# Substitutions in a minibinder against an Actinidia pectinesterase inhibitor domain

The target is a pectinesterase inhibitor domain-containing protein from Actinidia.

Target sequence: MTIRATSEHTKLAISMASKITTNSETASQLASIVGDCKDSYIDALDNLKEMMNALPSRDVGIMNSMLSAAIMDFSDCDDEFSGLNSPLLEFDAKLTKMTSNGLALIKLWSFIVVEVHIGC

Starting binder: SLSPEDRRMLERVRSLYEEAARMLVAILESEAGGEEEEAQLERFQELLEELQQAVRSGKRNPAVREALREMF

In silico complex, binder last:
Amino acid sequence: MTIRATSEHTKLAISMASKITTNSETASQLASIVGDCKDSYIDALDNLKEMMNALPSRDVGIMNSMLSAAIMDFSDCDDEFSGLNSPLLEFDAKLTKMTSNGLALIKLWSFIVVEVHIGC
Amino acid sequence: SLSPEDRRMLERVRSLYEEAARMLVAILESEAGGEEEEAQLERFQELLEELQQAVRSGKRNPAVREALREMF
């Protein structure tokens, strides 16, 4: 799993959210919640782009912060439903797993720099 | 100051670090999946283990430890 693939899947989630919100048969409450999720996905996509922009400089602080922020964006979408059936549940679960896998890789790599500086 | 053996250790650490960094970037930018993705992750983890062992071994020598800190 990769962050580029995560960004592409986030775009699919945005497209699905857009279809739900623009469908004239969608209930007003559901359209409002899915619209909030769409906004969260747009924020997540921006966070993933900022993470990828930090790769050339290997800025681990930015990379960790941006991936963590994207995970929070996906969680914010799930929270909006508050136990209601979410048509986006599988998107959120997959996006969270994909992003978490990327975060874990970066944390593993970053421990090498910490290892060099820990101890005497 | 550094012995030939110490210089080889530092160059091994540098080489492993750069290779691991290249692999990390490749993994994060790739759309590969399935068997190819699993192979990339396995190789990355092997590189990190080799790098960690090399760093820990080098840190036992104070001169190498200082050179490692300057490298990073």
């Amino acid at each position: 799993m990769t962050i580029r693939a995560t960004s592409e899947h986030t775009k699919l989630a945005i497209s699905m959210a857009s279809k739900i919100t623009t469908n004239s048969e969608t209930a007003s409450q559901l359209a409002s919640i899915v619209g909030d999720c769409k906004d969260s996905y747009i924020d997540a996509l921006d966070n993933l782009k900022e993470m990828m922009n930090a790769l050339p400089s290997r800025d681990v602080g930015i990379m960790n912060s941006m991936l963590s922020a994207a995970i929070m964006d996906f969680s914010d979408c799930d929270d909006e439903f508050s136990g209601l059936n979410s048509p986006l549940l599988e998107f959120d679960a997959k996006l969270t797993k994909m992003t978490s896998n990327g975060l874990a890789l970066i944390k593993l790599w970053s421990f090498i720099v910490v290892e060099v500086h820990i101890g005497c | 100051s550094l012995s030939p053996e110490d210089r080889r250790m530092l160059e091994r650490v540098r080489s492993l670090y750069e290779e691991a960094a290249r692999m990390l970037v490749a993994i994060l930018e790739s759309e590969a999946g399935g068997e190819e993705e699993e192979a990339q992750l396995e190789r990355f983890q092997e590189l990190l283990e080799e790098l960690q062992q090399a760093v820990r071994s080098g840190k036992r020598n104070p001169a190498v430890r200082e050179a490692l800190r300057e490298m990073f």

All structures and binding outcomes here are predicted by computation, and none is measured.

## A20G

What happens when Ala20, in the binder's first helix, loses its methyl group?

A20G is predicted to improve binding and becomes the parent, the design on which further mutants are built. Both residues only graze target Trp109, but binder Leu51 now reaches that ring and binder Gln52 meets target Ile112. Removing the methyl may let the second helix settle closer.

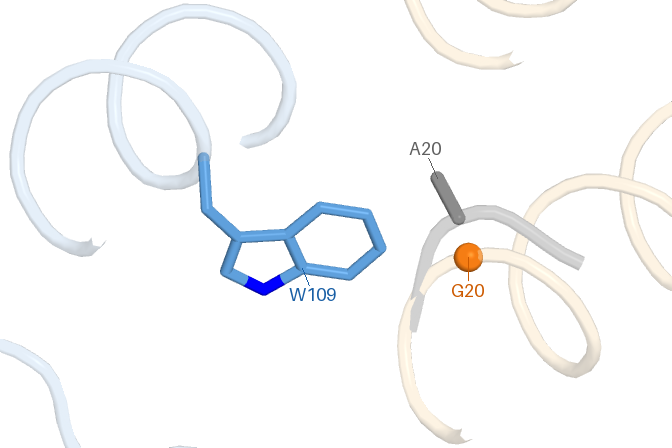
A20G beside target Trp109, with the old side chain gray, the new one orange and target residues blue. Throughout, dashed lines are the polar contacts of just the one model drawn; some don't hold up in repeat predictions, and the text doesn't count them.

## L24F

How does an aromatic ring fare in place of the first helix's Leu24?

L24F leaves predicted binding about the same, so the parent stays. Phenylalanine keeps target Leu105 and Trp109 and adds Arg58, Met63 and Ile106. Losses elsewhere, including binder Glu18's salt bridge to target Arg58, may offset these additions.

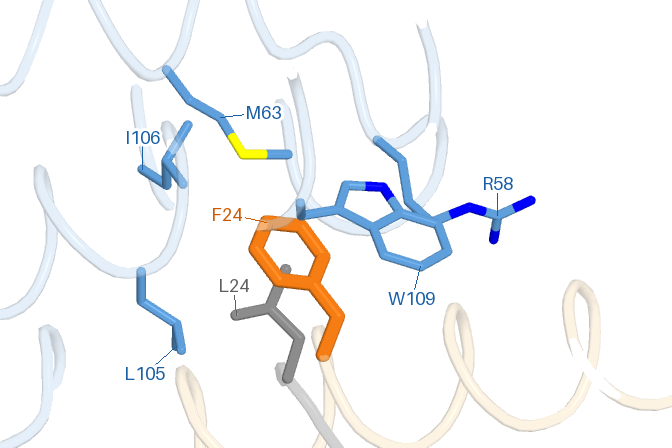
L24F with target Arg58, Met63, Leu105, Ile106 and Trp109.

## R56H

What follows when histidine replaces Arg56 in the binder's second helix?

R56H is computed to be neutral and is not kept. Arginine lies against target Glu115 and forms a salt bridge with it, whereas histidine makes no lasting contact. That ion pair apparently contributes little.

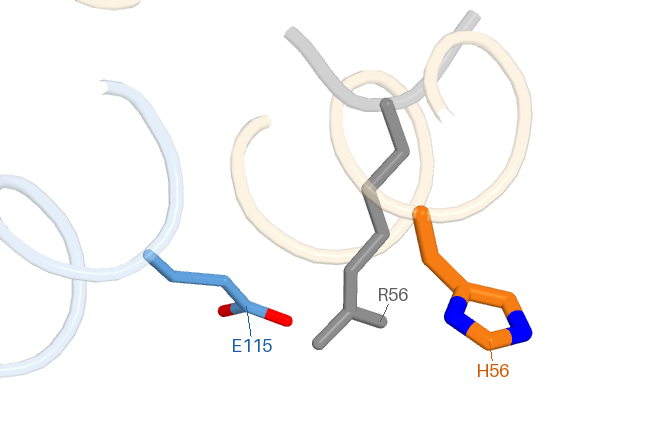
R56H near target Glu115.

## L28S

What does serine do in place of Leu28, late in the binder's first helix?

L28S brings a large predicted loss. Leucine nestles against target Ile3, Met51 and Leu55. Serine touches Met52 instead, and its backbone hydrogen bond moves from target Ile3 to Arg4. A small polar group probably leaves this hydrophobic patch poorly filled.

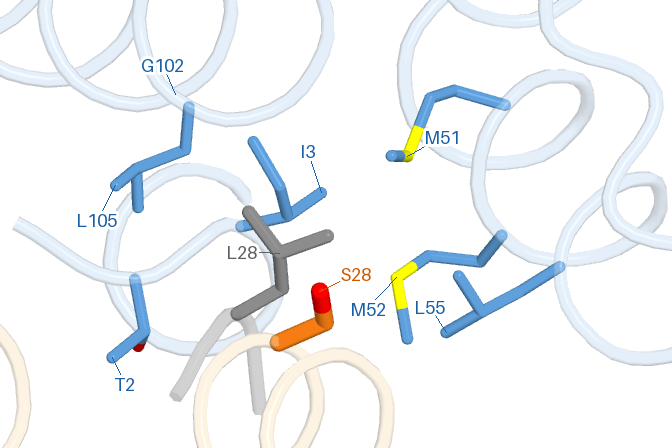
L28S among target Ile3, Met51, Met52 and Leu55.

## E31Y

How does the binder respond to tyrosine at its loop residue Glu31?

E31Y is predicted to impair binding severely. Glutamate only brushes target Arg4, Ala5 and Glu8, yet the mutant cannot be placed reliably on the target. Such light contacts do not explain the size of the effect.

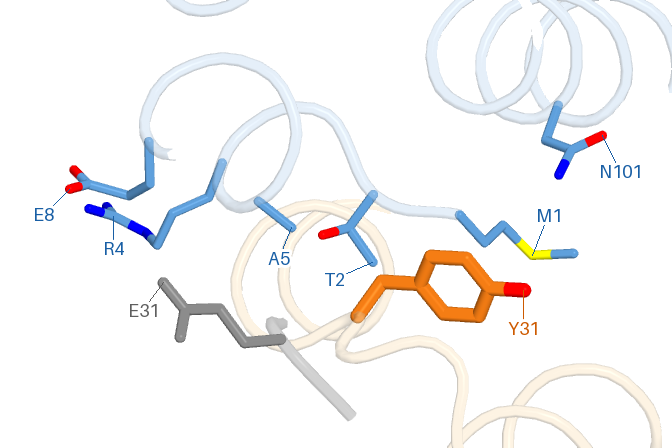
E31Y laid onto the parent's pose, near target Arg4, Ala5 and Glu8.

## Y17D

What if Tyr17, in the binder's first helix, becomes aspartate?

Y17D is computed to be strongly unfavorable. Tyrosine rests on target Trp109, while the mutant yields no dependable binding arrangement. A short, charged side chain is probably ill suited to covering the indole ring.

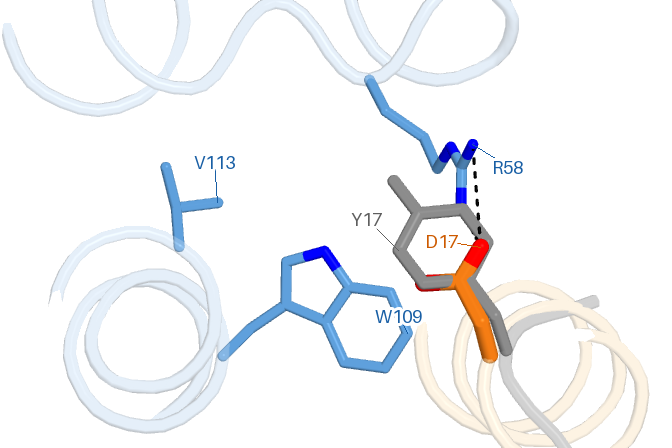
Y17D with target Arg58, Trp109 and Val113.

## G20H

What comes of putting histidine at the binder's Gly20?

The result of G20H is a predicted loss. Histidine engages target Trp109, which glycine hardly reaches, but binder Phe44, Leu48 and Leu51 all lose contact with that ring. Bulk here seems to hold the second helix away, consistent with the earlier preference for glycine over alanine.

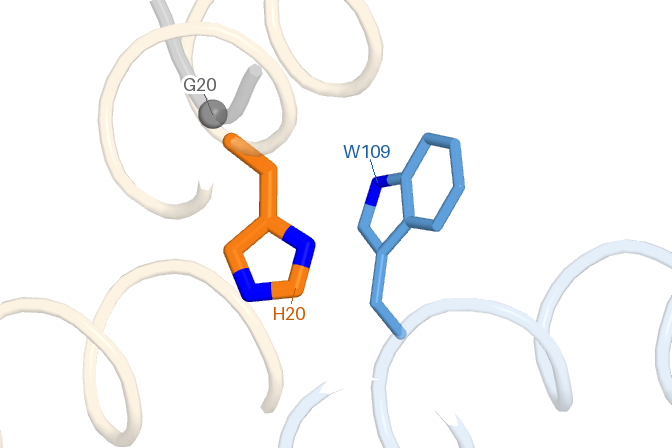
G20H beside target Trp109.

## I27V

Does shortening the first helix's Ile27 to valine matter?

I27V is predicted to impair binding. Either residue merely skims target Thr2 and Leu105, so the contacts offer no clear cause.

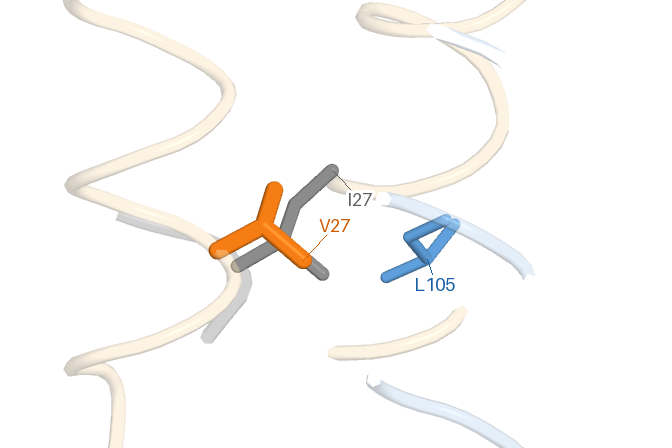
I27V near target Leu105.

## E29N

What is the effect of asparagine at Glu29, where the binder's first helix ends?

Predicted binding is essentially unchanged by E29N, and the parent is retained. The backbone hydrogen bond to target Arg4 survives. Packing against target Met52 gives way to further hydrogen bonding with Arg4, plausibly an even trade.

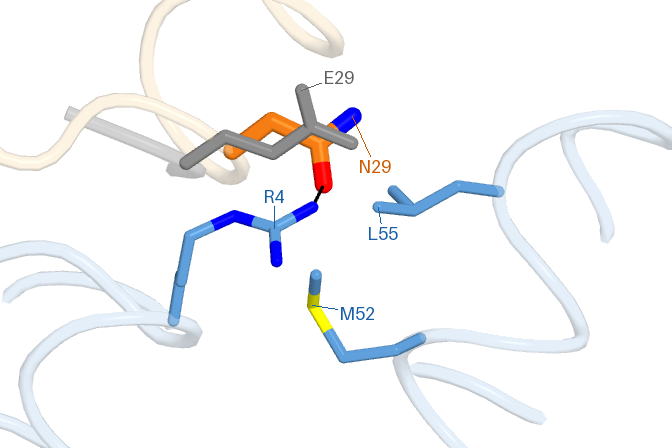
E29N with target Arg4, Met52 and Leu55.

## I27L

How does leucine compare with its isomer at binder Ile27?

I27L makes little predicted difference and is not carried forward. Leucine sits more fully against target Leu105, binder Leu28 reaches target Gly102, and binder Glu31 forms a salt bridge with target Arg4. Extra contacts need not add up to a predicted gain.

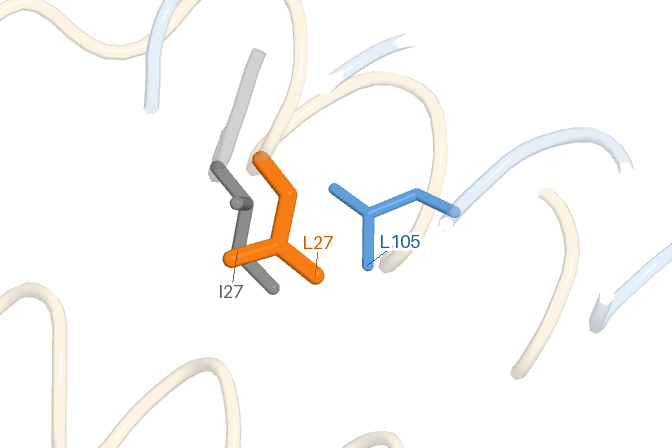
I27L near target Leu105.

## L28K

What happens with lysine in place of binder Leu28?

L28K is computed to be highly unfavorable. Leucine's fit against target Ile3, Met51 and Leu55 gives way to a complex too uncertain to interpret. The cost of burying a charge among these nonpolar residues is a likely reason.

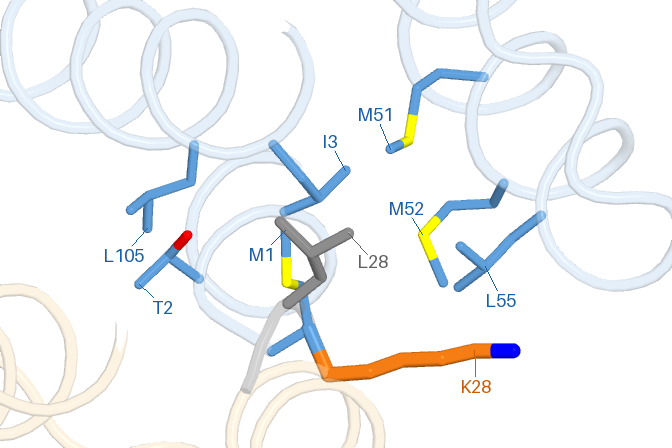
L28K among target Ile3, Met51, Met52 and Leu55.

## L28V

And if binder Leu28 becomes valine?

L28V gives a predicted loss, though a smaller one than serine or lysine. Valine retains target Ile3, Met51 and Leu55, adding contact with Met52 and a backbone hydrogen bond to Arg4, while binder Gln52 leaves target Ile112. The contacts alone do not settle why, but valine's shorter, beta-branched shape may suit the patch or the helix less well.

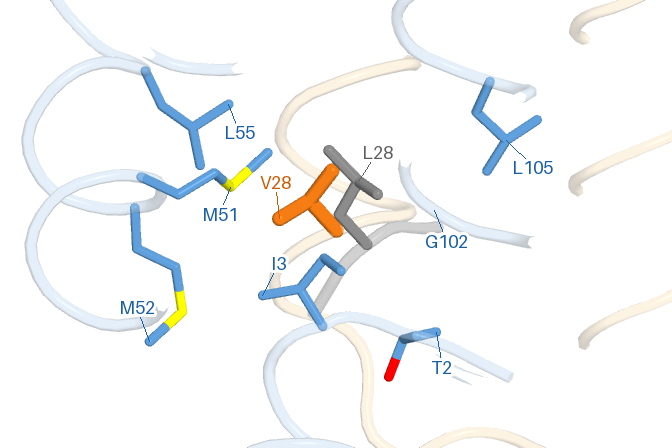
L28V among target Ile3, Met51, Met52 and Leu55.

## Y17K

How does lysine fare at binder Tyr17?

Y17K yields a predicted gain and joins A20G in the parent. Like tyrosine, lysine lies against target Trp109. Binder Leu28 also picks up target Gly102, and binder Phe72 meets target Ile112 and Val113. Unlike aspartate, lysine offers a long hydrocarbon stem and a positive charge, both of which may suit an aromatic neighbor.

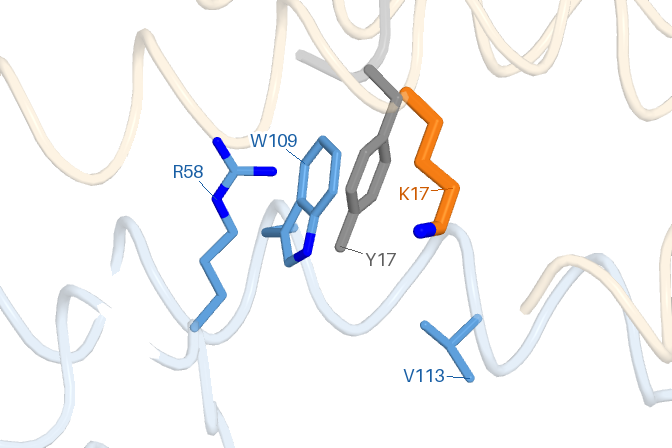
Y17K with target Arg58, Trp109 and Val113.

## R69K

What does exchanging Arg69 for lysine do in the binder's third helix?

R69K is computed to be roughly neutral, so arginine stays. Both long, positive side chains lean on target His117, which may make them interchangeable. A new contact between binder Leu41 and target Met1 brings no evident benefit.

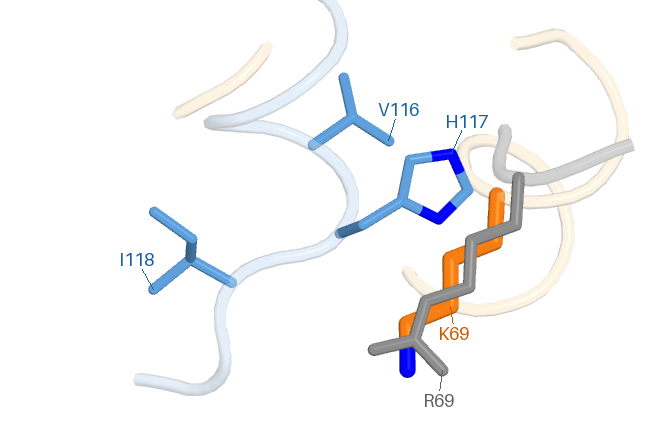
R69K near target Val116, His117 and Ile118.

## F72P

What follows when the binder's C-terminal Phe72 becomes proline?

F72P is predicted to improve binding and is added to the parent. Proline gives up phenylalanine's packing against target Ile112, Val113 and Val116 and scarcely reaches His117. Binder Gln52, Arg56 and Arg69 lose packing too. However, target His117 now hydrogen-bonds with binder Lys17 and the backbone of binder Leu68 and Met71, which may outweigh those losses.

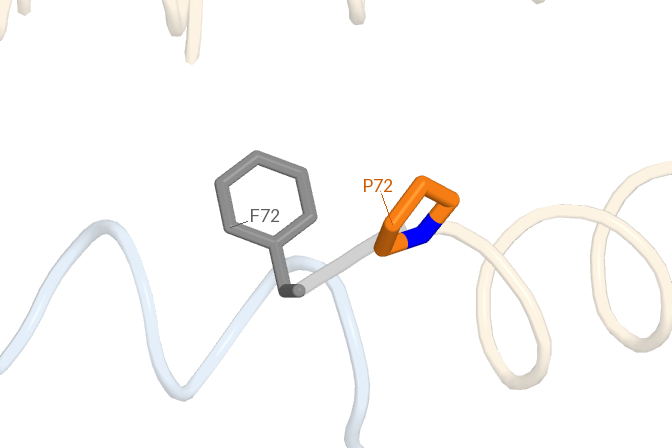
F72P with the old binder laid onto the new pose and no target residue close enough to draw.

## L24R

What does arginine do in place of binder Leu24?

A large predicted loss follows from L24R. Leucine lies against target Leu105 and Trp109, whereas the mutant has no trustworthy placement. Since phenylalanine is tolerated here, charge is a likelier problem than bulk, particularly near target Arg58.

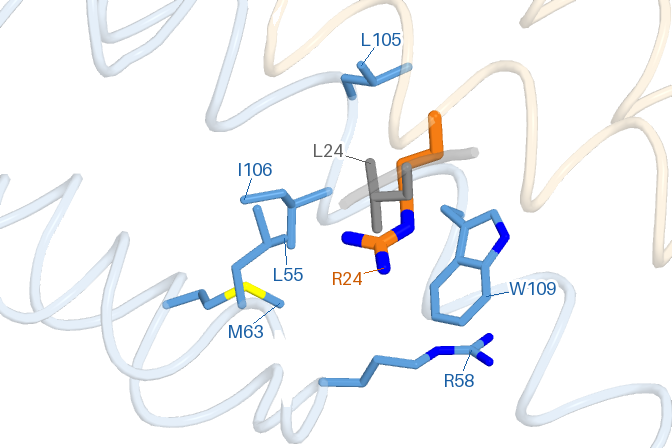
L24R with target Arg58, Met63, Leu105 and Trp109.

## A20G/Y17K/F72P

The best design overall carries A20G/Y17K/F72P, a large predicted gain over the start.

Its sequence: SLSPEDRRMLERVRSLKEEGARMLVAILESEAGGEEEEAQLERFQELLEELQQAVRSGKRNPAVREALREMP

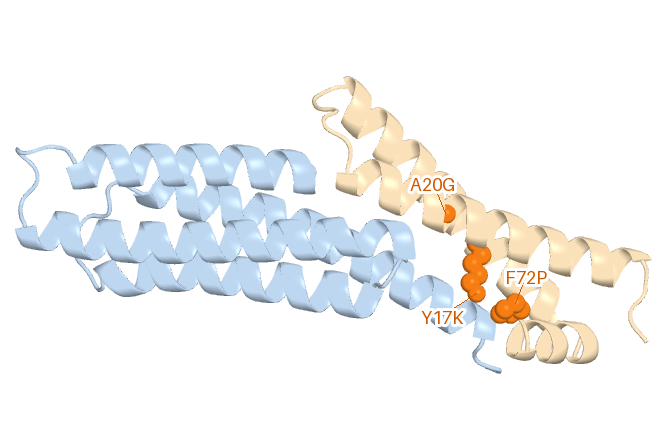
The final complex, with the target pale blue, the binder pale orange and the A20G/Y17K/F72P side chains as orange spheres.

## What this target wants from a binder

The predictions favor nonpolar coverage of two areas. Binder Leu28 fits against target Met51, Leu55, Gly102 and Ile106, and its backbone hydrogen-bonds to target Ile3 and Arg4. Leucine outperforms valine, serine and lysine there. Binder Ala21, Leu24, Phe44, Leu48 and Leu51 gather around target Trp109. Position 24 accepts leucine or phenylalanine, position 20 does best with glycine, and position 17 favors a side chain able to reach the ring, with lysine ahead of tyrosine.

Toward the target's C-terminus, the predictions favor proline at binder position 72, accompanied by hydrogen bonds from other binder residues to target His117. Binder positions 29, 56 and 69 tolerate the polar replacements tried.

They argue against positive charge at binder position 24 or 28, shorter side chains at 27 or 28, aspartate at 17, histidine at 20 and tyrosine at 31.